Substitutions in a nanobody against a Variovorax monooxygenase

The target is an antibiotic biosynthesis monooxygenase from an unclassified Variovorax: MTKRNTEKILRTYGFWILSSLRDECREFLEATTLKELIGSPGNLRSVALFRDQEDGTVEVVIMALWDSMDSVKAFLGKQDLRKPRIDPTIDAKLFDREPYVRQYSLSDPDALALIPPSWR

The starting nanobody, numbered sequentially along its chain: QVQLQESGGGLVQPGGSLRLSCAASGRGSGGHYSSWFRQAPGKEREFVAVANWERGVTFYADSVQGRFTVSRDDAKNTVYLQMNSLKPEDTAVYYCAIFLYRDFGYSERYWGQGTQVTVSS

Structure prediction before any mutation:
């Protein structure tokens, strides 16, 4: 087993919605997208983040933390790793969105344990 | 770098119409996104409309839906707010904005100085 197969992977995808849709969007994501991610083998944590933009929109970021790249590939199957999985009817309702999913390999997750809490 | 000038405000009776213009100038002034906000005396700035010209999506505040329309003339680099069926509660200074970038944690925004709209009877 290679060292990279045990690296944790963070995947993120962002989009913007009208501010009045914030609560509806959260409920939808919790009932559908986040539920599917959290229920997938190897998903360690998935959340949605919301940030007001001062222009009448809200920035939404879906974050999914995976235990390995193997788990990511199992979830996506043959789909392009970079492309988001968006229902076209949902896509048409977004104000804007990222064209691609962002993917990161995590650094040492215990690095913060070496930093005194008063420095954090 | 980008300058915005609103015009077209004024005094109008309830039920009337006004067309506000937002002319952009300067290098890079053809943004992909536009918005309109308004601020009445003693109130916080209020969202009116936002448009993504690339995707062809425009959203409106509930209070103006069906009465206000945003459009753009690319040749003149000018965004318009057509305001119909005006009500006294529409009285405010109206501001336009364009956004050159939209990225997570960052956007570059330019605001106009505002134009007064007064609806009174």
């Amino acid at each position: 087993m290679t060292k990279r197969n045990t690296e944790k992977i963070l995947r993120t995808y962002g989009f913007w919605i009208l501010s009045s849709l914030r609560d509806e969007c959260r409920e939808f994501l919790e009932a559908t997208t986040l539920k599917e991610l959290i229920g997938s083998p190897g998903n360690l944590r998935s959340v949605a983040l919301f940030r007001d933009q001062e222009d009448g929109t809200v920035e939404v970021v879906i974050m999914a933390l995976w235990d390995s790249m193997d788990s990511v590939k199992a979830f996506l199957g043959k789909q392009d790793l970079r492309k988001p999985r968006i229902d076209p009817t949902i896509d048409a309702k977004l104000f804007d969105r990222e064209p691609y999913v962002r993917q990161y390999s995590l650094s040492d997750p215990d690095a913060l344990a070496l930093i005194p809490p008063s420095w954090r | 770098q980008v300058q915005l000038q609103e015009s077209g405000g004024g005094l109008v009776q309830p039920g009337g119409s006004l067309r506000l213009s937002c002319a952009a100038s300067g290098r890079g002034s053809g943004g992909h996104y536009s918005s309109w906000f308004r601020q009445a005396p003693g109130k916080e700035r209020e969202f009116v409309a936002v448009a993504n010209w690339e995707r062809g999506v425009t959203f409106y505040a509930d209070s103006v839906q069906g009465r206000f329309t945003v459009s753009r003339d690319d040749a003149k680099n000018t965004v318009y707010l057509q305001m119909n069926s005006l009500k006294p509660e529409d009285t405010a200074v109206y501001y336009c904005a364009i956004f050159l970038y939209r990225d997570f944690g960052y956007s570059e925004r330019y605001w106009g100085q505002g134009t007064q709209v007064t609806v009174s009877s």

All structures and binding outcomes here are computed predictions, not measurements.

Is N52Y+R102H an upgrade over the starting nanobody, the first reference?

Result: No, it is a predicted downgrade. In the reference, binder N52 (CDR2) hydrogen-bonds to target D96 and the F95 backbone, while binder R102 (CDR3) lies against target W16 and forms a salt bridge with D55. The design cannot be placed reliably, but bulky tyrosine and mostly neutral histidine plausibly disrupt these links.

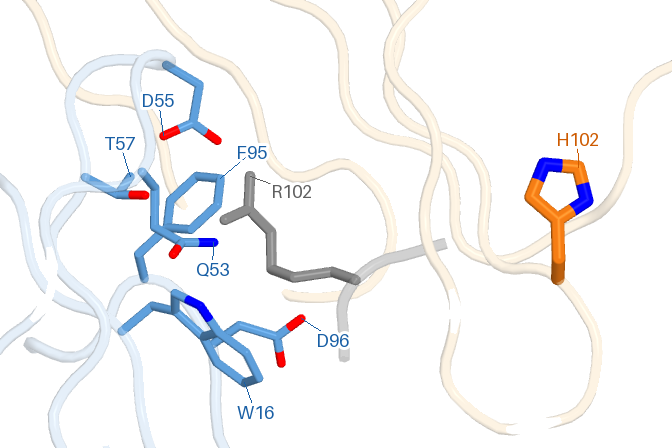
R102H overlaid on the reference pose near target W16, D55 and T57, with the old side chain gray, the new one orange and target residues blue. Throughout, dashed lines are the polar contacts of just the one model drawn; the text goes by what most predictions agree on, which may be fewer bonds.

In which direction, if any, does V50M+N52R+F104Y move binding?

Result: Downward, as modelled. Binder V50 and N52 originally rest against target F95, and binder F104 (CDR3) covers a patch including target W16 and V61. All three replacements are larger, so crowding is possible, though no dependable pose confirms it.

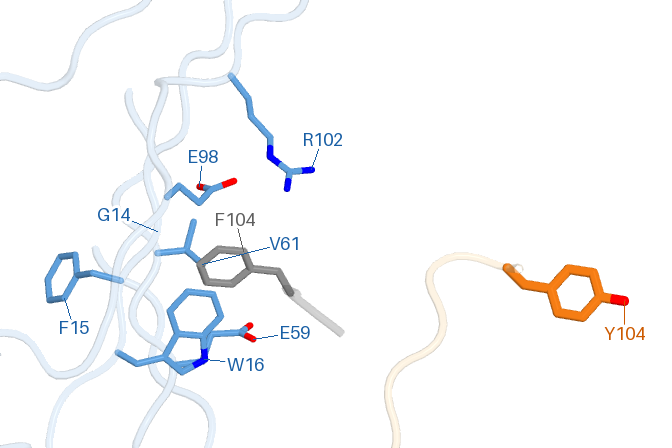
F104Y overlaid on the reference pose near target W16, E59 and V61.

What is Y33R+F99R+Y101F likely to do to binding?

Result: Likely nothing, by prediction, so the reference stays. In CDR1, R33 trades tyrosine's hydrogen bond to target D96 for a salt bridge with D55. In CDR3, position 99 leaves target D55, F101 makes no lasting contact, and F104 loses part of its patch. Gains and losses may cancel.

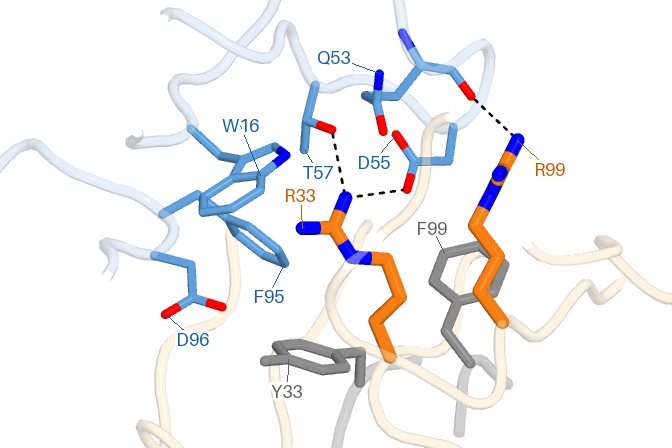
Y33R+F99R with target Q53, D55, F95 and D96.

Is F99L+F104W+G105I an upgrade over the reference?

Result: No, it is a computed downgrade. Binder F99 originally leans on target D55, and binder G105 grazes target R51 and E59. The new pose is uncertain. Enlarging position 104 while replacing a flexible glycine could distort CDR3.

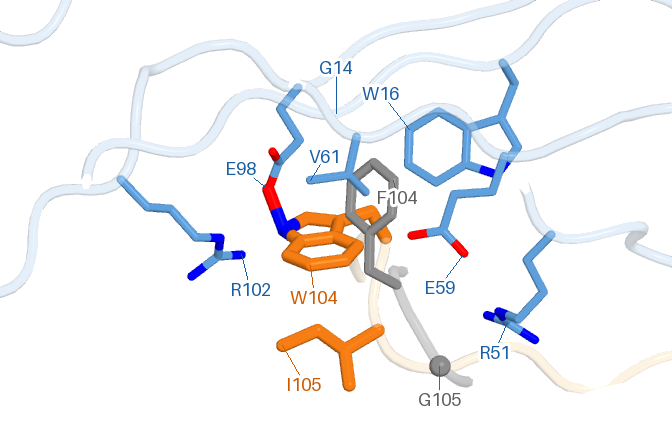
F104W+G105I with target W16, R51, E59 and V61.

Which way, if at all, does binding move with R102I+G105N?

Result: Predicted binding deteriorates. Isoleucine cannot reproduce binder R102's salt bridge to target D55 or its hydrogen bond to T57, and the CDR3 glycine is again replaced. Either could matter, and there is no trustworthy pose to inspect.

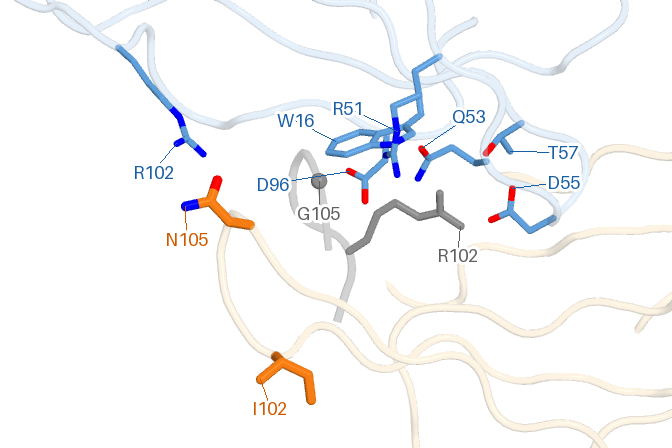
R102I+G105N overlaid on the reference pose near target W16, R51, D55 and T57.

How is Y33R+Y101F+S107P likely to affect binding?

Result: It is predicted to enhance binding and becomes the reference. The nanobody shifts. Its R33 pairs with target D96 and lies against W16 and F95, while F101 and P107, at previously idle CDR3 positions, both reach target W16. Binder H32 gains a hydrogen bond to target D96, and framework R45 pairs with target E54, although binder F47 leaves target L18. Y33R+Y101F gave no gain alongside F99R, so context matters; proline may help by stiffening the loop.

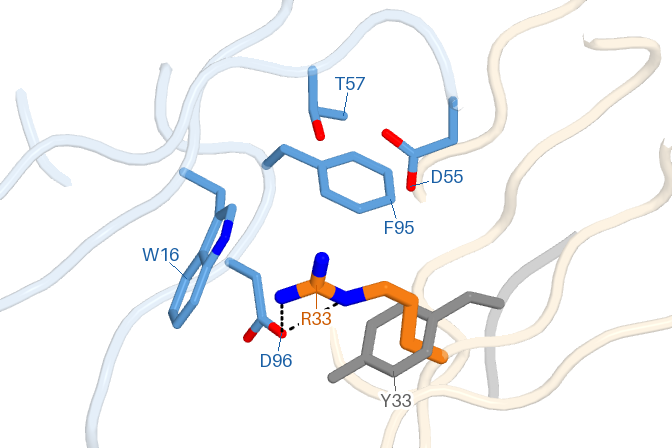
Y33R with target W16, D55, F95 and D96.

Is F59W+P107V an upgrade over this reference?

Result: No, it is modelled as a downgrade. W59 in CDR2 meets target L18 just as phenylalanine does, but V107 only brushes target W16, which binder F99 also leaves. Binder R109 switches its salt bridge from target D55 to E54. Poorer coverage of W16 is a plausible cost.

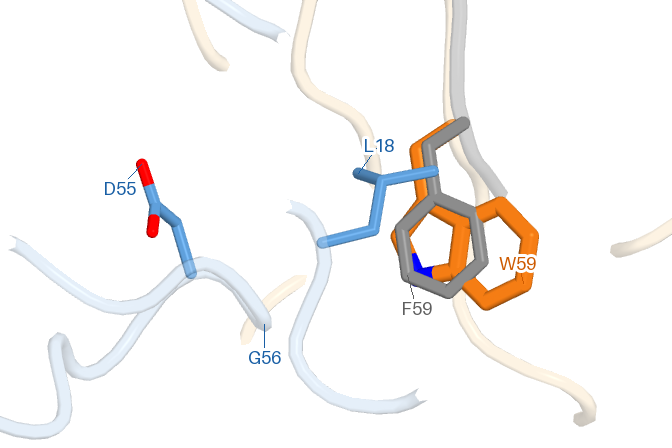
F59W with target L18, D55 and G56.

For R55E+R109S, what is the direction of any change in binding?

Result: Steeply downward, by prediction. In the reference, R55 (CDR2) forms a salt bridge with target D91, and R109 (CDR3) with target D55. The design finds no reliable placement. Removing both positive charges and adding a negative one probably suits this acidic surface poorly.

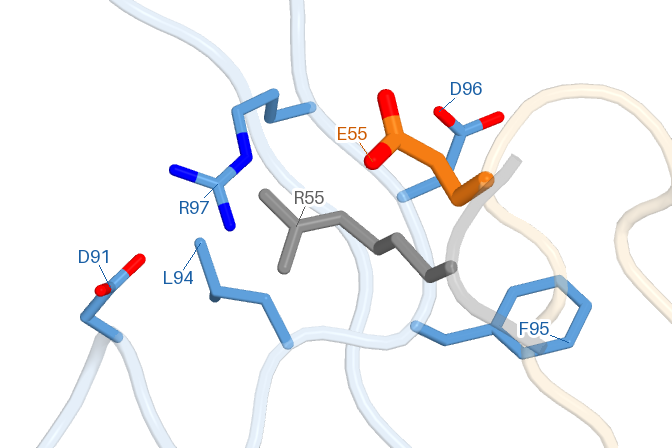
R55E with target D91, L94 and R97.

What is V57I+D103E likely to do to binding?

Result: Computed binding improves, and both substitutions carry forward. I57 in CDR2 keeps valine's contact with target F95, while E103 in CDR3 just reaches target R102, where aspartate had no steady partner. Extra nonpolar surface or a longer reach toward a positive charge might help, but neither is tested alone.

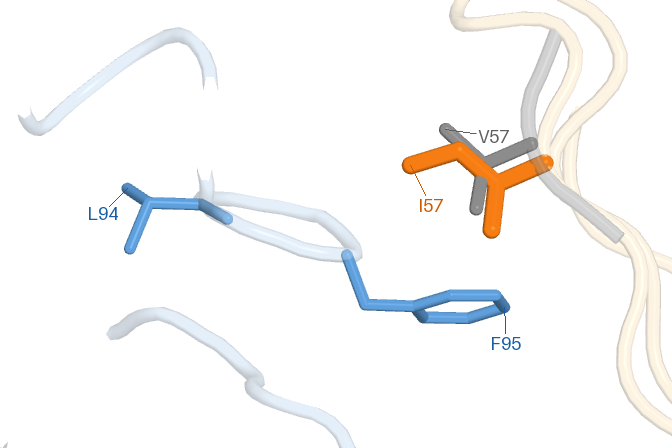
V57I with target L94 and F95.

Is F99R+R102D an upgrade over the reference?

Result: Yes, it is a predicted upgrade and the new reference. R99 only skims target W16 and Q53, where phenylalanine sat against W16. Binder position 102, already away from target D55 since the shift, loses its backbone hydrogen bond to target R102. Binder Y106 now rests on that arginine, and P107 leaves target W16. These contacts do not readily explain the gain.

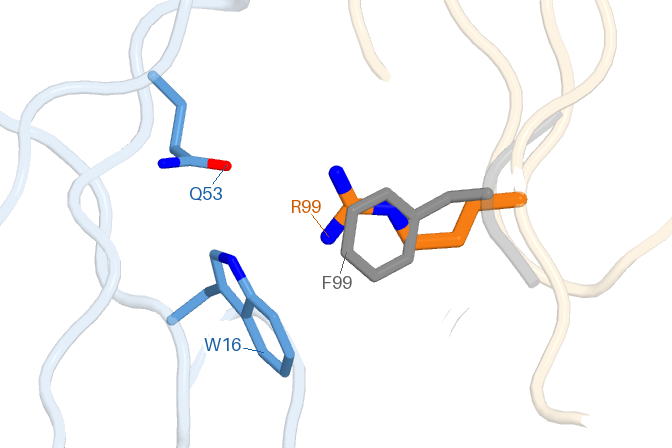
F99R with target W16 and Q53.

In which direction, if any, does H32Y+E54N+F104R move binding?

Result: Downward, as computed. Y32 in CDR1 lacks histidine's hydrogen bond to target D96, and binder N52 and F101 lose their contacts with that aspartate too. Binder position 54 (CDR2) stays off the target, while position 104 still grazes target Y100. Loosening around D96 is a tempting explanation, but this design cannot establish it.

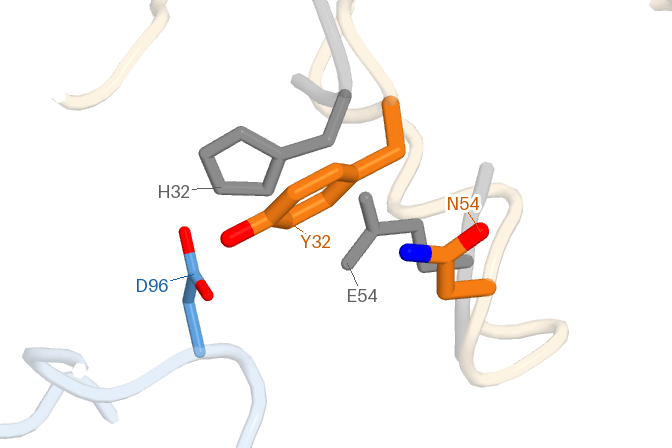
H32Y+E54N with target D96.

How is R33A+R99Q+R109E likely to affect binding?

Result: It is expected to diminish binding greatly. In the reference, binder R33 bridges target D55 and D96, hydrogen-bonds to T57 and lies against W16 and F95. Binder R109 pairs with target E54, while R99 touches only lightly. None of the replacements holds a steady contact, suggesting again that positive charge matters against these acids.

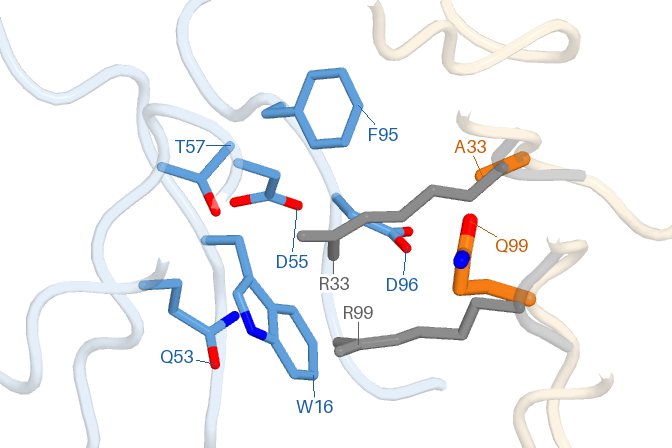
R33A+R99Q with target W16, D55, F95 and D96.

Is G28I+H32Y+F104R an upgrade over the reference?

Result: Yes, it is a modelled upgrade and becomes the reference. Neither I28 nor Y32 in CDR1 holds the target, and R104 merely brushes target Y100. Binder positions 32, 52 and 101 again release target D96, but R99 now forms a salt bridge with it, perhaps compensating. This design differs from H32Y+E54N+F104R only at binder positions 28 and 54, both off the interface, so their influence is presumably indirect.

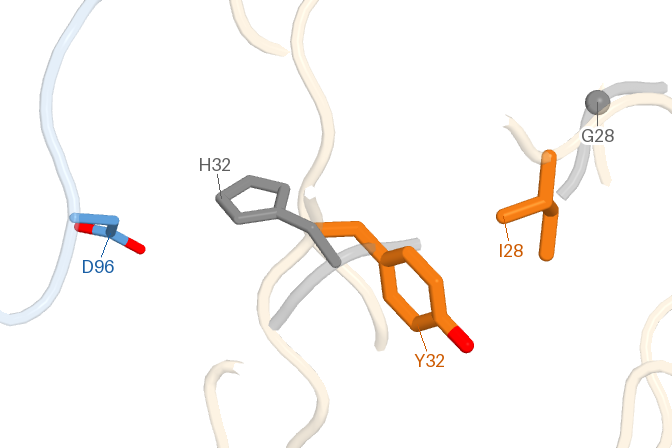
G28I+H32Y with target D96.

Which way, if at all, does binding move with A51I+N52I?

Result: Predicted binding falls sharply. I52 still touches target F95 but lacks asparagine's hydrogen bond to its backbone, and I51 loses alanine's faint contact there. The missing bond or added bulk within CDR2 could be responsible.

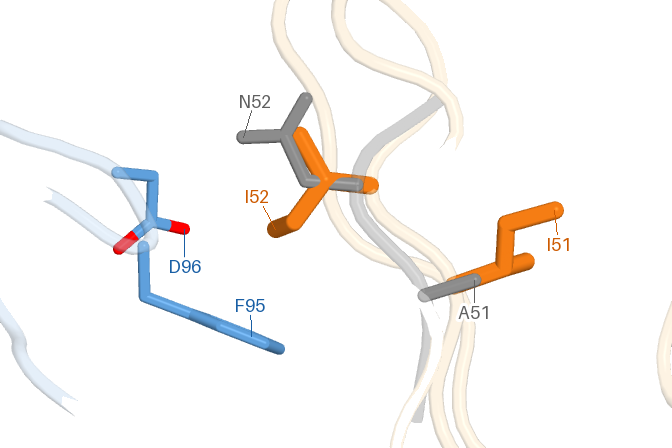
A51I+N52I with target F95 and D96.

What is I57T+F59W likely to do to binding?

Result: It is predicted to weaken binding greatly. W59 keeps the contacts with target L18 and G56. T57 gains a hydrogen bond to the target F95 backbone, but binder N52 loses its own and turns to target D96. Binder R55 and R99 also stop packing against target L94 and W16, respectively. The new bond seems to come at the expense of a better arrangement.

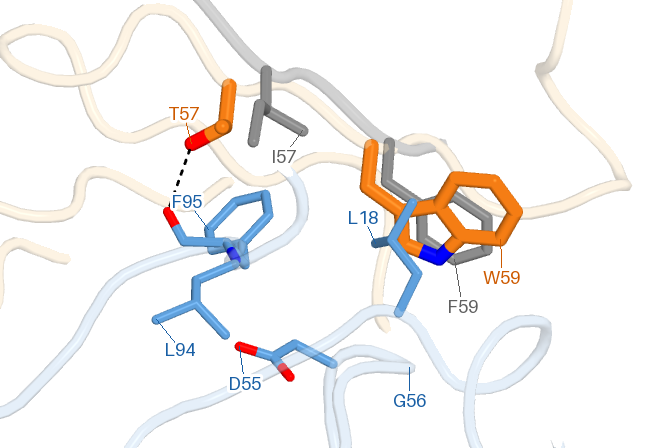
I57T+F59W with target L18, G56, L94 and F95.

The best design is the reference reached with G28I+H32Y+F104R, which also retains Y33R+V57I+F99R+Y101F+R102D+D103E+S107P. Its interface is modelled with confidence, and its predicted binding is far better than the starting nanobody's.

Its sequence: QVQLQESGGGLVQPGGSLRLSCAASGRISGGYRSSWFRQAPGKEREFVAVANWERGITFYADSVQGRFTVSRDDAKNTVYLQMNSLKPEDTAVYYCAIRLFDERGYPERYWGQGTQVTVSS

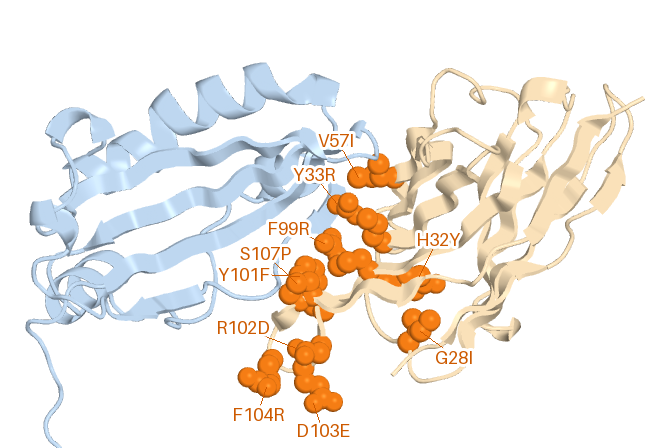
The whole final complex, with the target pale blue, the binder pale orange and side chains that differ from the start as orange spheres.

Against this target, the predictions favor arginines facing the acidic residues: binder R33 at target D55 and D96, R99 at D96, R45 at E54, and R55 at D91. They also favor nonpolar or aromatic packing, with binder V50 and I57 on target F95, F59 on L18, F101 on W16, and Y106 on R102. At binder position 52, they favor a compact asparagine that hydrogen-bonds to the target F95 backbone.

Because substitutions come in groups, the cautions are inferences. The predictions disfavor bulkier residues at binder position 52, tryptophan at 59, and replacing G105, whose backbone ultimately hydrogen-bonds to target R102. They weigh heavily against designs that remove binder R33 or R55 together with R109, although R109 is not among the final interface contacts.